The target is a DUF4488 domain-containing protein from Dyadobacter.

Target sequence: MKAVILLTICCLMLACTHEEPRSEWKTFDFDIFTLQAPSKWKEFSAQGYDSVVGGVTDGKDTLYYDYGMYSYRFTSETSQTHIITETNRDGYPTKMVKPKKPGQGVIGIYYNLGNSLRLTLYGRSRDENIFVQMIESIKIK

Starting nanobody, numbered sequentially along its chain: QVQLQESGGGLVQAGGSLRLSCAASERITGLYTDGWYRQAPGKEREFVATIDKDGDTDYADSVKGRFTISRDNAKNTVYLQMNSLKPEDTAVYYCAALIDYGDEVQLYWGQGTQVTVSS

Co-folded model of the target and the binder:
Amino acid sequence: MKAVILLTICCLMLACTHEEPRSEWKTFDFDIFTLQAPSKWKEFSAQGYDSVVGGVTDGKDTLYYDYGMYSYRFTSETSQTHIITETNRDGYPTKMVKPKKPGQGVIGIYYNLGNSLRLTLYGRSRDENIFVQMIESIKIK
Amino acid sequence: QVQLQESGGGLVQAGGSLRLSCAASERITGLYTDGWYRQAPGKEREFVATIDKDGDTDYADSVKGRFTISRDNAKNTVYLQMNSLKPEDTAVYYCAALIDYGDEVQLYWGQGTQVTVSS
Repeated sequence: MKAVILLTICCLMLACTHEEPRSEWKTFDFDIFTLQAPSKWKEFSAQGYDSVVGGVTDGKDTLYYDYGMYSYRFTSETSQTHIITETNRDGYPTKMVKPKKPGQGVIGIYYNLGNSLRLTLYGRSRDENIFVQMIESIKIK
Repeated sequence: QVQLQESGGGLVQAGGSLRLSCAASERITGLYTDGWYRQAPGKEREFVATIDKDGDTDYADSVKGRFTISRDNAKNTVYLQMNSLKPEDTAVYYCAALIDYGDEVQLYWGQGTQVTVSS
């Protein structure tokens, strides 16, 4: 009786695990922040002009990051072309931009880290849902 | 080590044209995405154009219809054809290449080429 109930609970837990988000995503660590992206995506990094740059890519789409004093703050995106959300995340002022028409502009997020430091993630894609999920996964260390 | 070399910049009158080139120093397999960026004095660096591994292109709104990015994979060269140039296009133009070597992905930047558009 109790052993059968325990096996049933395990089967139900396996069924719940089957319905949970798949483990096909992994965490990428870029020193000052982490993000999650599909496991088939590859990370890269390089020294930028006055910043550290890098990101994740699957060869078709790329989400870049730019960490430094001159990282882009989405000053050219307006409410005519983009949905703009300003809020606070992980204790930092943020600005998120998403084009009103999928694929018709940059999608990204800007963090004001203070002390003249900025973290900006940005990319362009017609598959905005994956970019939104990657952006929502960001954790500042 | 791959090196990117921009060429084709210079001084041009408003309404004129320039063609920028970005040549890679060696044969590249697995090339992902190429792009052009620009930075004017006292301004943030901004996106201009990209061409992905499938040949799909994207452009900043400020250059759509005037600029065309293209790629010649046999020559490892990316081009930016700039037509109907305006003074606000004045900037240093940088090419970038995101290259997949199979076991790693690397991002390379060129040194930049000056474009000056006079009225």

All structures and changes in binding described here come from computation, not from experiment.

The first variant makes the substitution L107I in CDR3 of the starting nanobody and is predicted to weaken binding greatly. L107 rests against F44 and A46 on a strand of the target, whereas with I107 the model cannot place the nanobody reliably. Both side chains are hydrophobic and equal in size, which suggests that shape matters here: isoleucine branches next to the backbone and may fit this surface or the CDR3 conformation less well. The starting design remains the template, meaning the best design so far, from which the next variant is made.

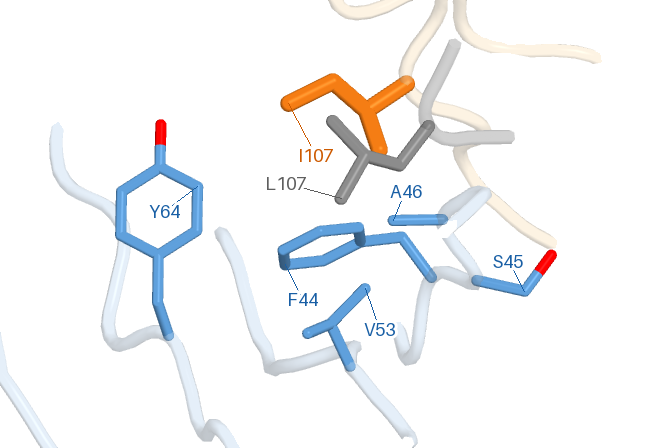
L107I beside target F44, A46, V53 and Y64, with the old side chain in gray, the new one in orange and target residues in blue. Only one of the repeated predictions is pictured each time, with dashes for its possible hydrogen bonds; only those that persist from model to model count as bonds in the text.

Y32I, in CDR1, is predicted to strengthen binding by a large margin. The tyrosine lies across target T57, D58 and G59, where a strand runs into a loop, while the isoleucine touches only G59. The smaller footprint does not itself explain the gain, although a compact aliphatic group may sit against this turn more easily than a bulky ring. The Y32I variant becomes the template.

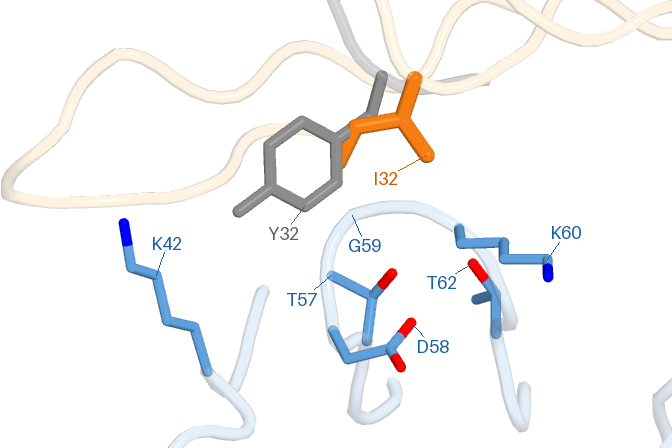
Y32I with target T57, D58, G59 and K60.

At the same position, I32H is predicted to weaken binding sharply. H32 gives up the packing of I32 on target G59 and finds no lasting partner. Binder K53 also loses its hydrogen bond to the G59 backbone and simply rests against that residue. A polar ring seems to support this part of the interface poorly, and I32 stays.

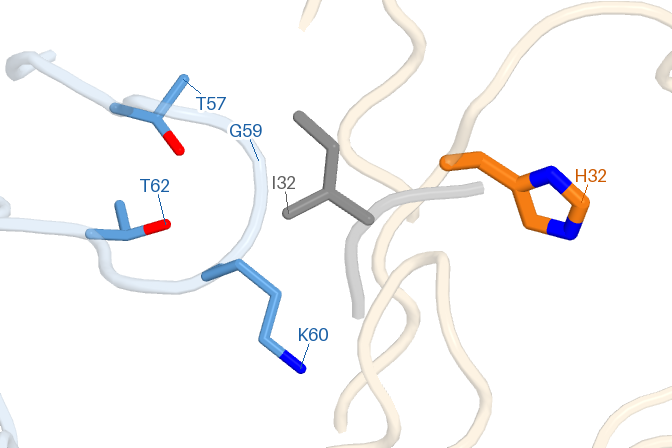
I32H near target T57, G59, K60 and T62.

The CDR3 substitution V105G is predicted to make binding much weaker. V105 nestles among target K42, F44 and T57. Glycine has no side chain to fill that space and instead forms backbone hydrogen bonds with the backbone of target E43 and S45. Binder D100 gains packing against K42, but binder E104 comes up against the like-charged target E43, and binder E44 loses its hydrogen bond to the backbone of target R73. Lost hydrophobic packing and added repulsion probably outweigh the new bonds, and the template keeps V105.

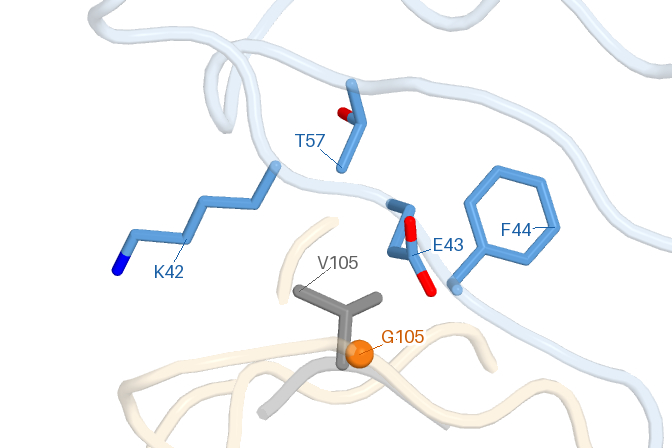
V105G among target K42, E43, F44 and T57.

With V105R, predicted binding weakens greatly. The variant has no reliable bound arrangement, so its contacts cannot be read. A plausible reason is that arginine is too long and polar for the space valine occupies beside target F44 and T57, and would bring a positive charge close to target K42. The substitution is dropped.

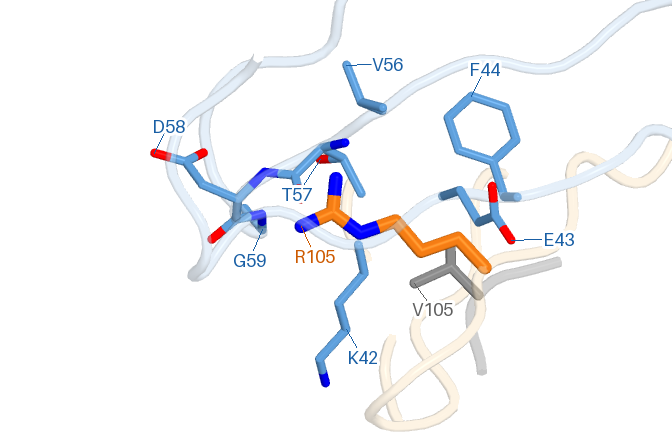
V105R, overlaid on the template's pose, with target K42, F44, T57 and neighbouring residues.

Q106E, also in CDR3, is predicted to leave binding about the same. Q106 only grazes target F44, S45 and Q47, and E106 makes no persistent contact. Although it lies between V105 and L107, this side chain appears to contribute little to the interface. The template is unchanged.

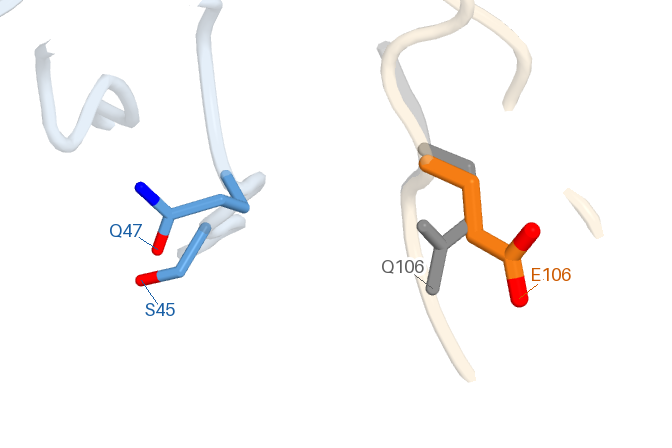
Q106E next to target S45 and Q47.

Further along CDR3, Y108R has little effect on predicted binding. The faint contact of Y108 with target Q47 disappears, and R108 gains no stable partner. A hydrogen bond appears elsewhere, between binder Q39 and target D50, without a net benefit. Position 108 seems peripheral, and the tyrosine is retained.

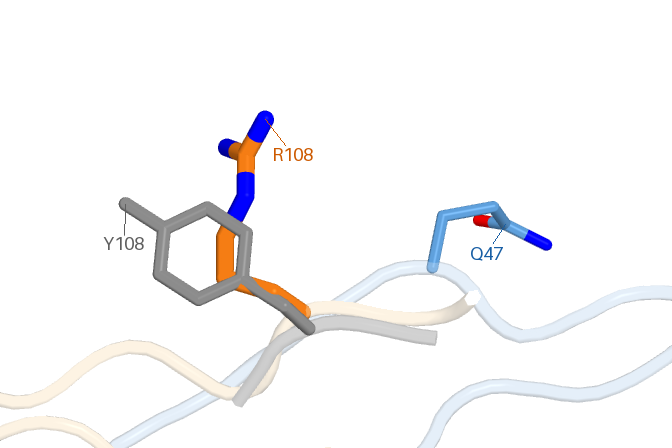
Y108R beside target Q47.

Back in CDR1, I32Q is predicted to weaken binding severely. Q32 does not maintain the contact that I32 makes with target G59. Binder T33 gains a hydrogen bond to the G59 backbone, and binder D52 and D100 settle against target K60 and K42, respectively. In the nanobody framework, however, E44 loses its salt bridges to target R73 and R118 and its hydrogen bond to the R73 backbone. Replacing the nonpolar contact may therefore alter how the whole nanobody sits. The template keeps I32.

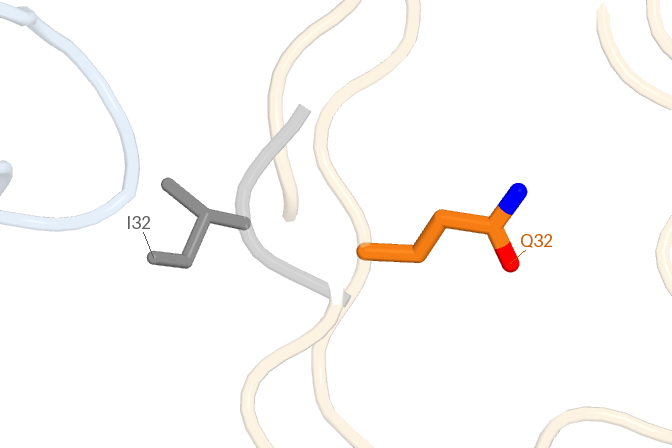
I32Q, with the template overlaid on the variant's pose and no target residue near enough to be drawn.

D56R, in CDR2, is predicted to strengthen binding. D56 forms a salt bridge with target K60 in the starting design but has no consistent partner in the current template, and R56 merely brushes K60. These contacts do not account for the gain, particularly as arginine and lysine are both positively charged. The template now carries Y32I/D56R.

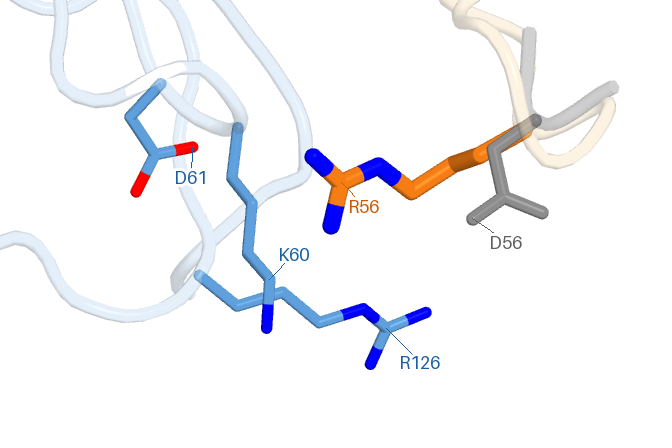
D56R with target K60, D61 and R126.

For the nearby binder substitution D58L, no appreciable change in binding is predicted. Binder D58 lies against target R124 and forms a salt bridge with it. Leucine loses the charge pairing but stays on R124 and also reaches target G105. Binder F47 shifts from R124 to target V106, while binder R45 and K64 gain hydrogen bonds to target S51 and the backbone of target Q104, respectively. The new contacts may offset the lost ones, and the substitution is not carried forward.

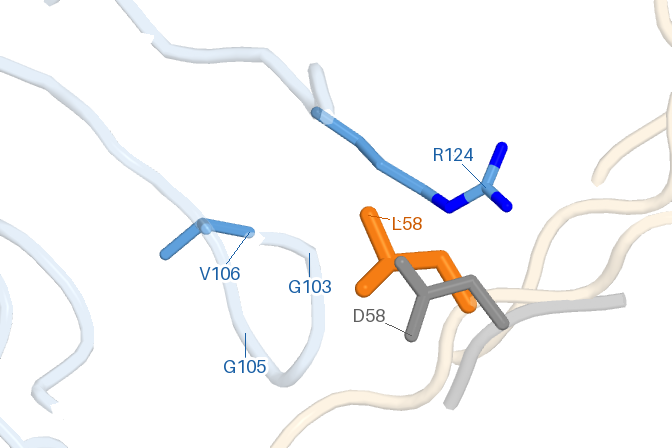
D58L among target G103, G105, V106 and R124.

The CDR1 variant T33E is predicted to bind more strongly than the template. T33 scarcely reaches target Y64, whereas E33 forms a hydrogen bond with it. The longer side chain probably brings a good acceptor, its carboxylate, within range of the tyrosine hydroxyl. The gain comes even though binder L98 loses contact with target T57, and the template becomes Y32I/T33E/D56R.

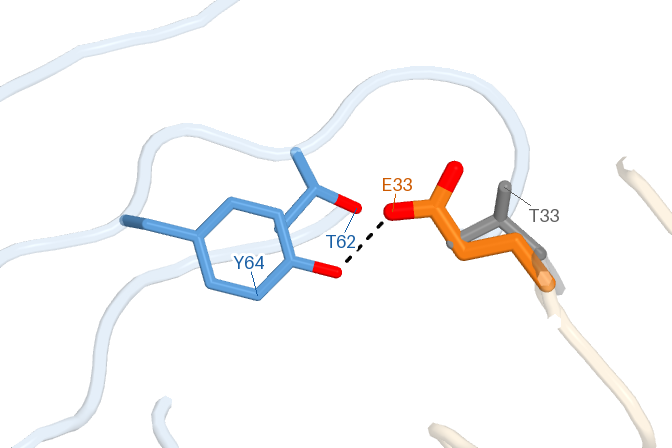
T33E next to target T62 and Y64.

On this template, V105E is predicted to weaken binding greatly. The valine's packing against target K42, F44 and T57 gives way to a complex too uncertain to interpret. Glutamate could in principle pair with K42, but glycine, arginine and glutamate all fare poorly here. Together they suggest that the site favors a compact hydrophobic side chain over an empty space or a charge of either sign. V105 is kept.

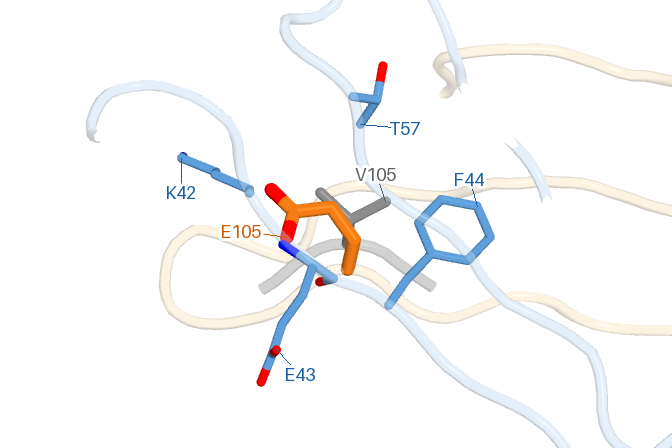
V105E with target K42, E43, F44 and T57.

A large weakening of binding is predicted for G102P in CDR3. The backbone of G102 forms a hydrogen bond with target K42, while P102 makes only glancing contact with it. Proline restricts backbone angles and lacks an amide hydrogen, so it likely disrupts the loop geometry behind that bond. Added packing of binder L107 against target V53 does not compensate, and the glycine stays.

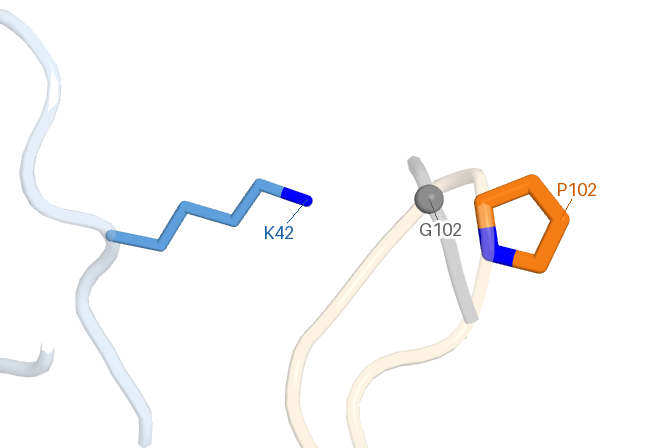
G102P beside target K42.

I32Y, which returns the starting residue to the current template, is predicted to weaken binding. Here both side chains lie against target T57 and G59, and the tyrosine variant even adds contacts from binder L98 to T57 and from binder L107 to target Y64. The contacts leave the loss unexplained, but its direction agrees with the earlier comparison of these two residues. I32 is retained.

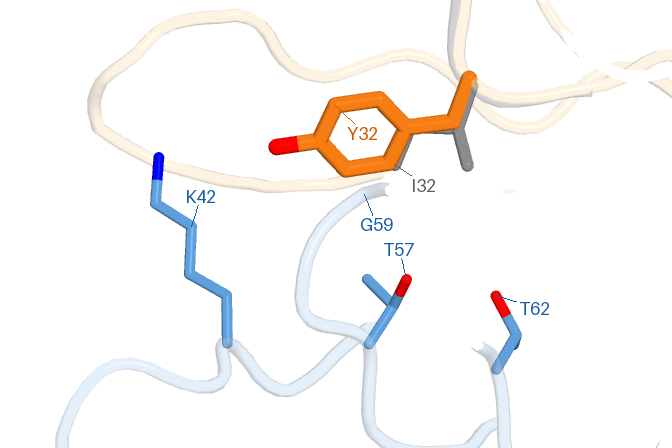
I32Y near target K42, T57, G59 and T62.

In CDR2, D58Y is predicted to leave binding essentially unchanged. The tyrosine rests on target R124 as the aspartate does, but without the salt bridge. Taken with D58L, this suggests that the negative charge is dispensable when another side chain can lie against the arginine. The template stays as it is.

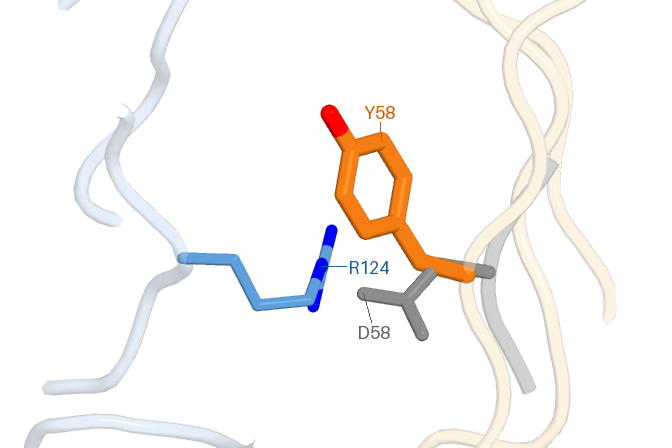
D58Y next to target R124.

The best design overall is Y32I/T33E/D56R, which is predicted to bind far more strongly than the starting nanobody and has a confidently modelled interface.

Final sequence: QVQLQESGGGLVQAGGSLRLSCAASERITGLIEDGWYRQAPGKEREFVATIDKDGRTDYADSVKGRFTISRDNAKNTVYLQMNSLKPEDTAVYYCAALIDYGDEVQLYWGQGTQVTVSS

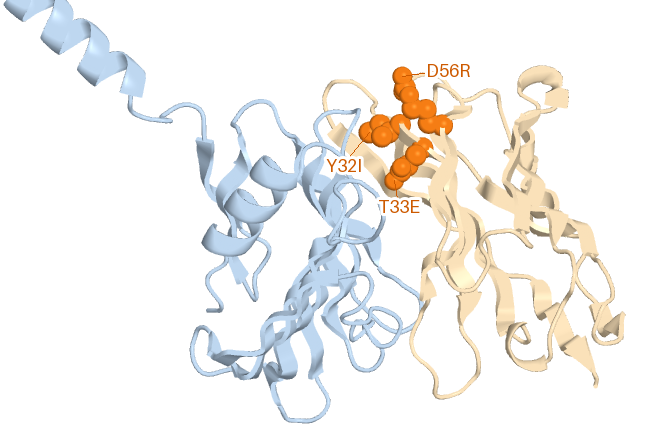
The final complex, with the target in pale blue, the nanobody in pale orange and the side chains of Y32I/T33E/D56R as orange spheres.

Against this target, the predictions favor a binder whose CDR3 lays well-fitted hydrophobic side chains on the strand surface around target F44. Binder V105 sits among target K42, F44 and T57, binder L107 covers F44 and A46, and binder L98 meets F44 and T62. Next to this patch, target K42 is held by a salt bridge from binder D100 and a backbone hydrogen bond from binder G102. In CDR1, the preferred residues are isoleucine at position 32, against target T57 and G59, and glutamate at 33, reaching target Y64. Arginine is favored over aspartate at binder position 56, for no evident structural reason.

The modelled interface also draws on binder residues that are not varied here, so their preferences are untested. In the framework, E44 pairs with target R73 and R118, R45 pairs with target D66, and F47 and Y94 rest on target R124 and Y49, respectively. In CDR2, K53 bonds to the backbone of target G59. Binder positions 58, 106 and 108 accept the substitutions tried with little predicted effect. The predictions argue against glycine or a charged residue at 105, isoleucine at 107, proline at 102, and polar or aromatic side chains at 32.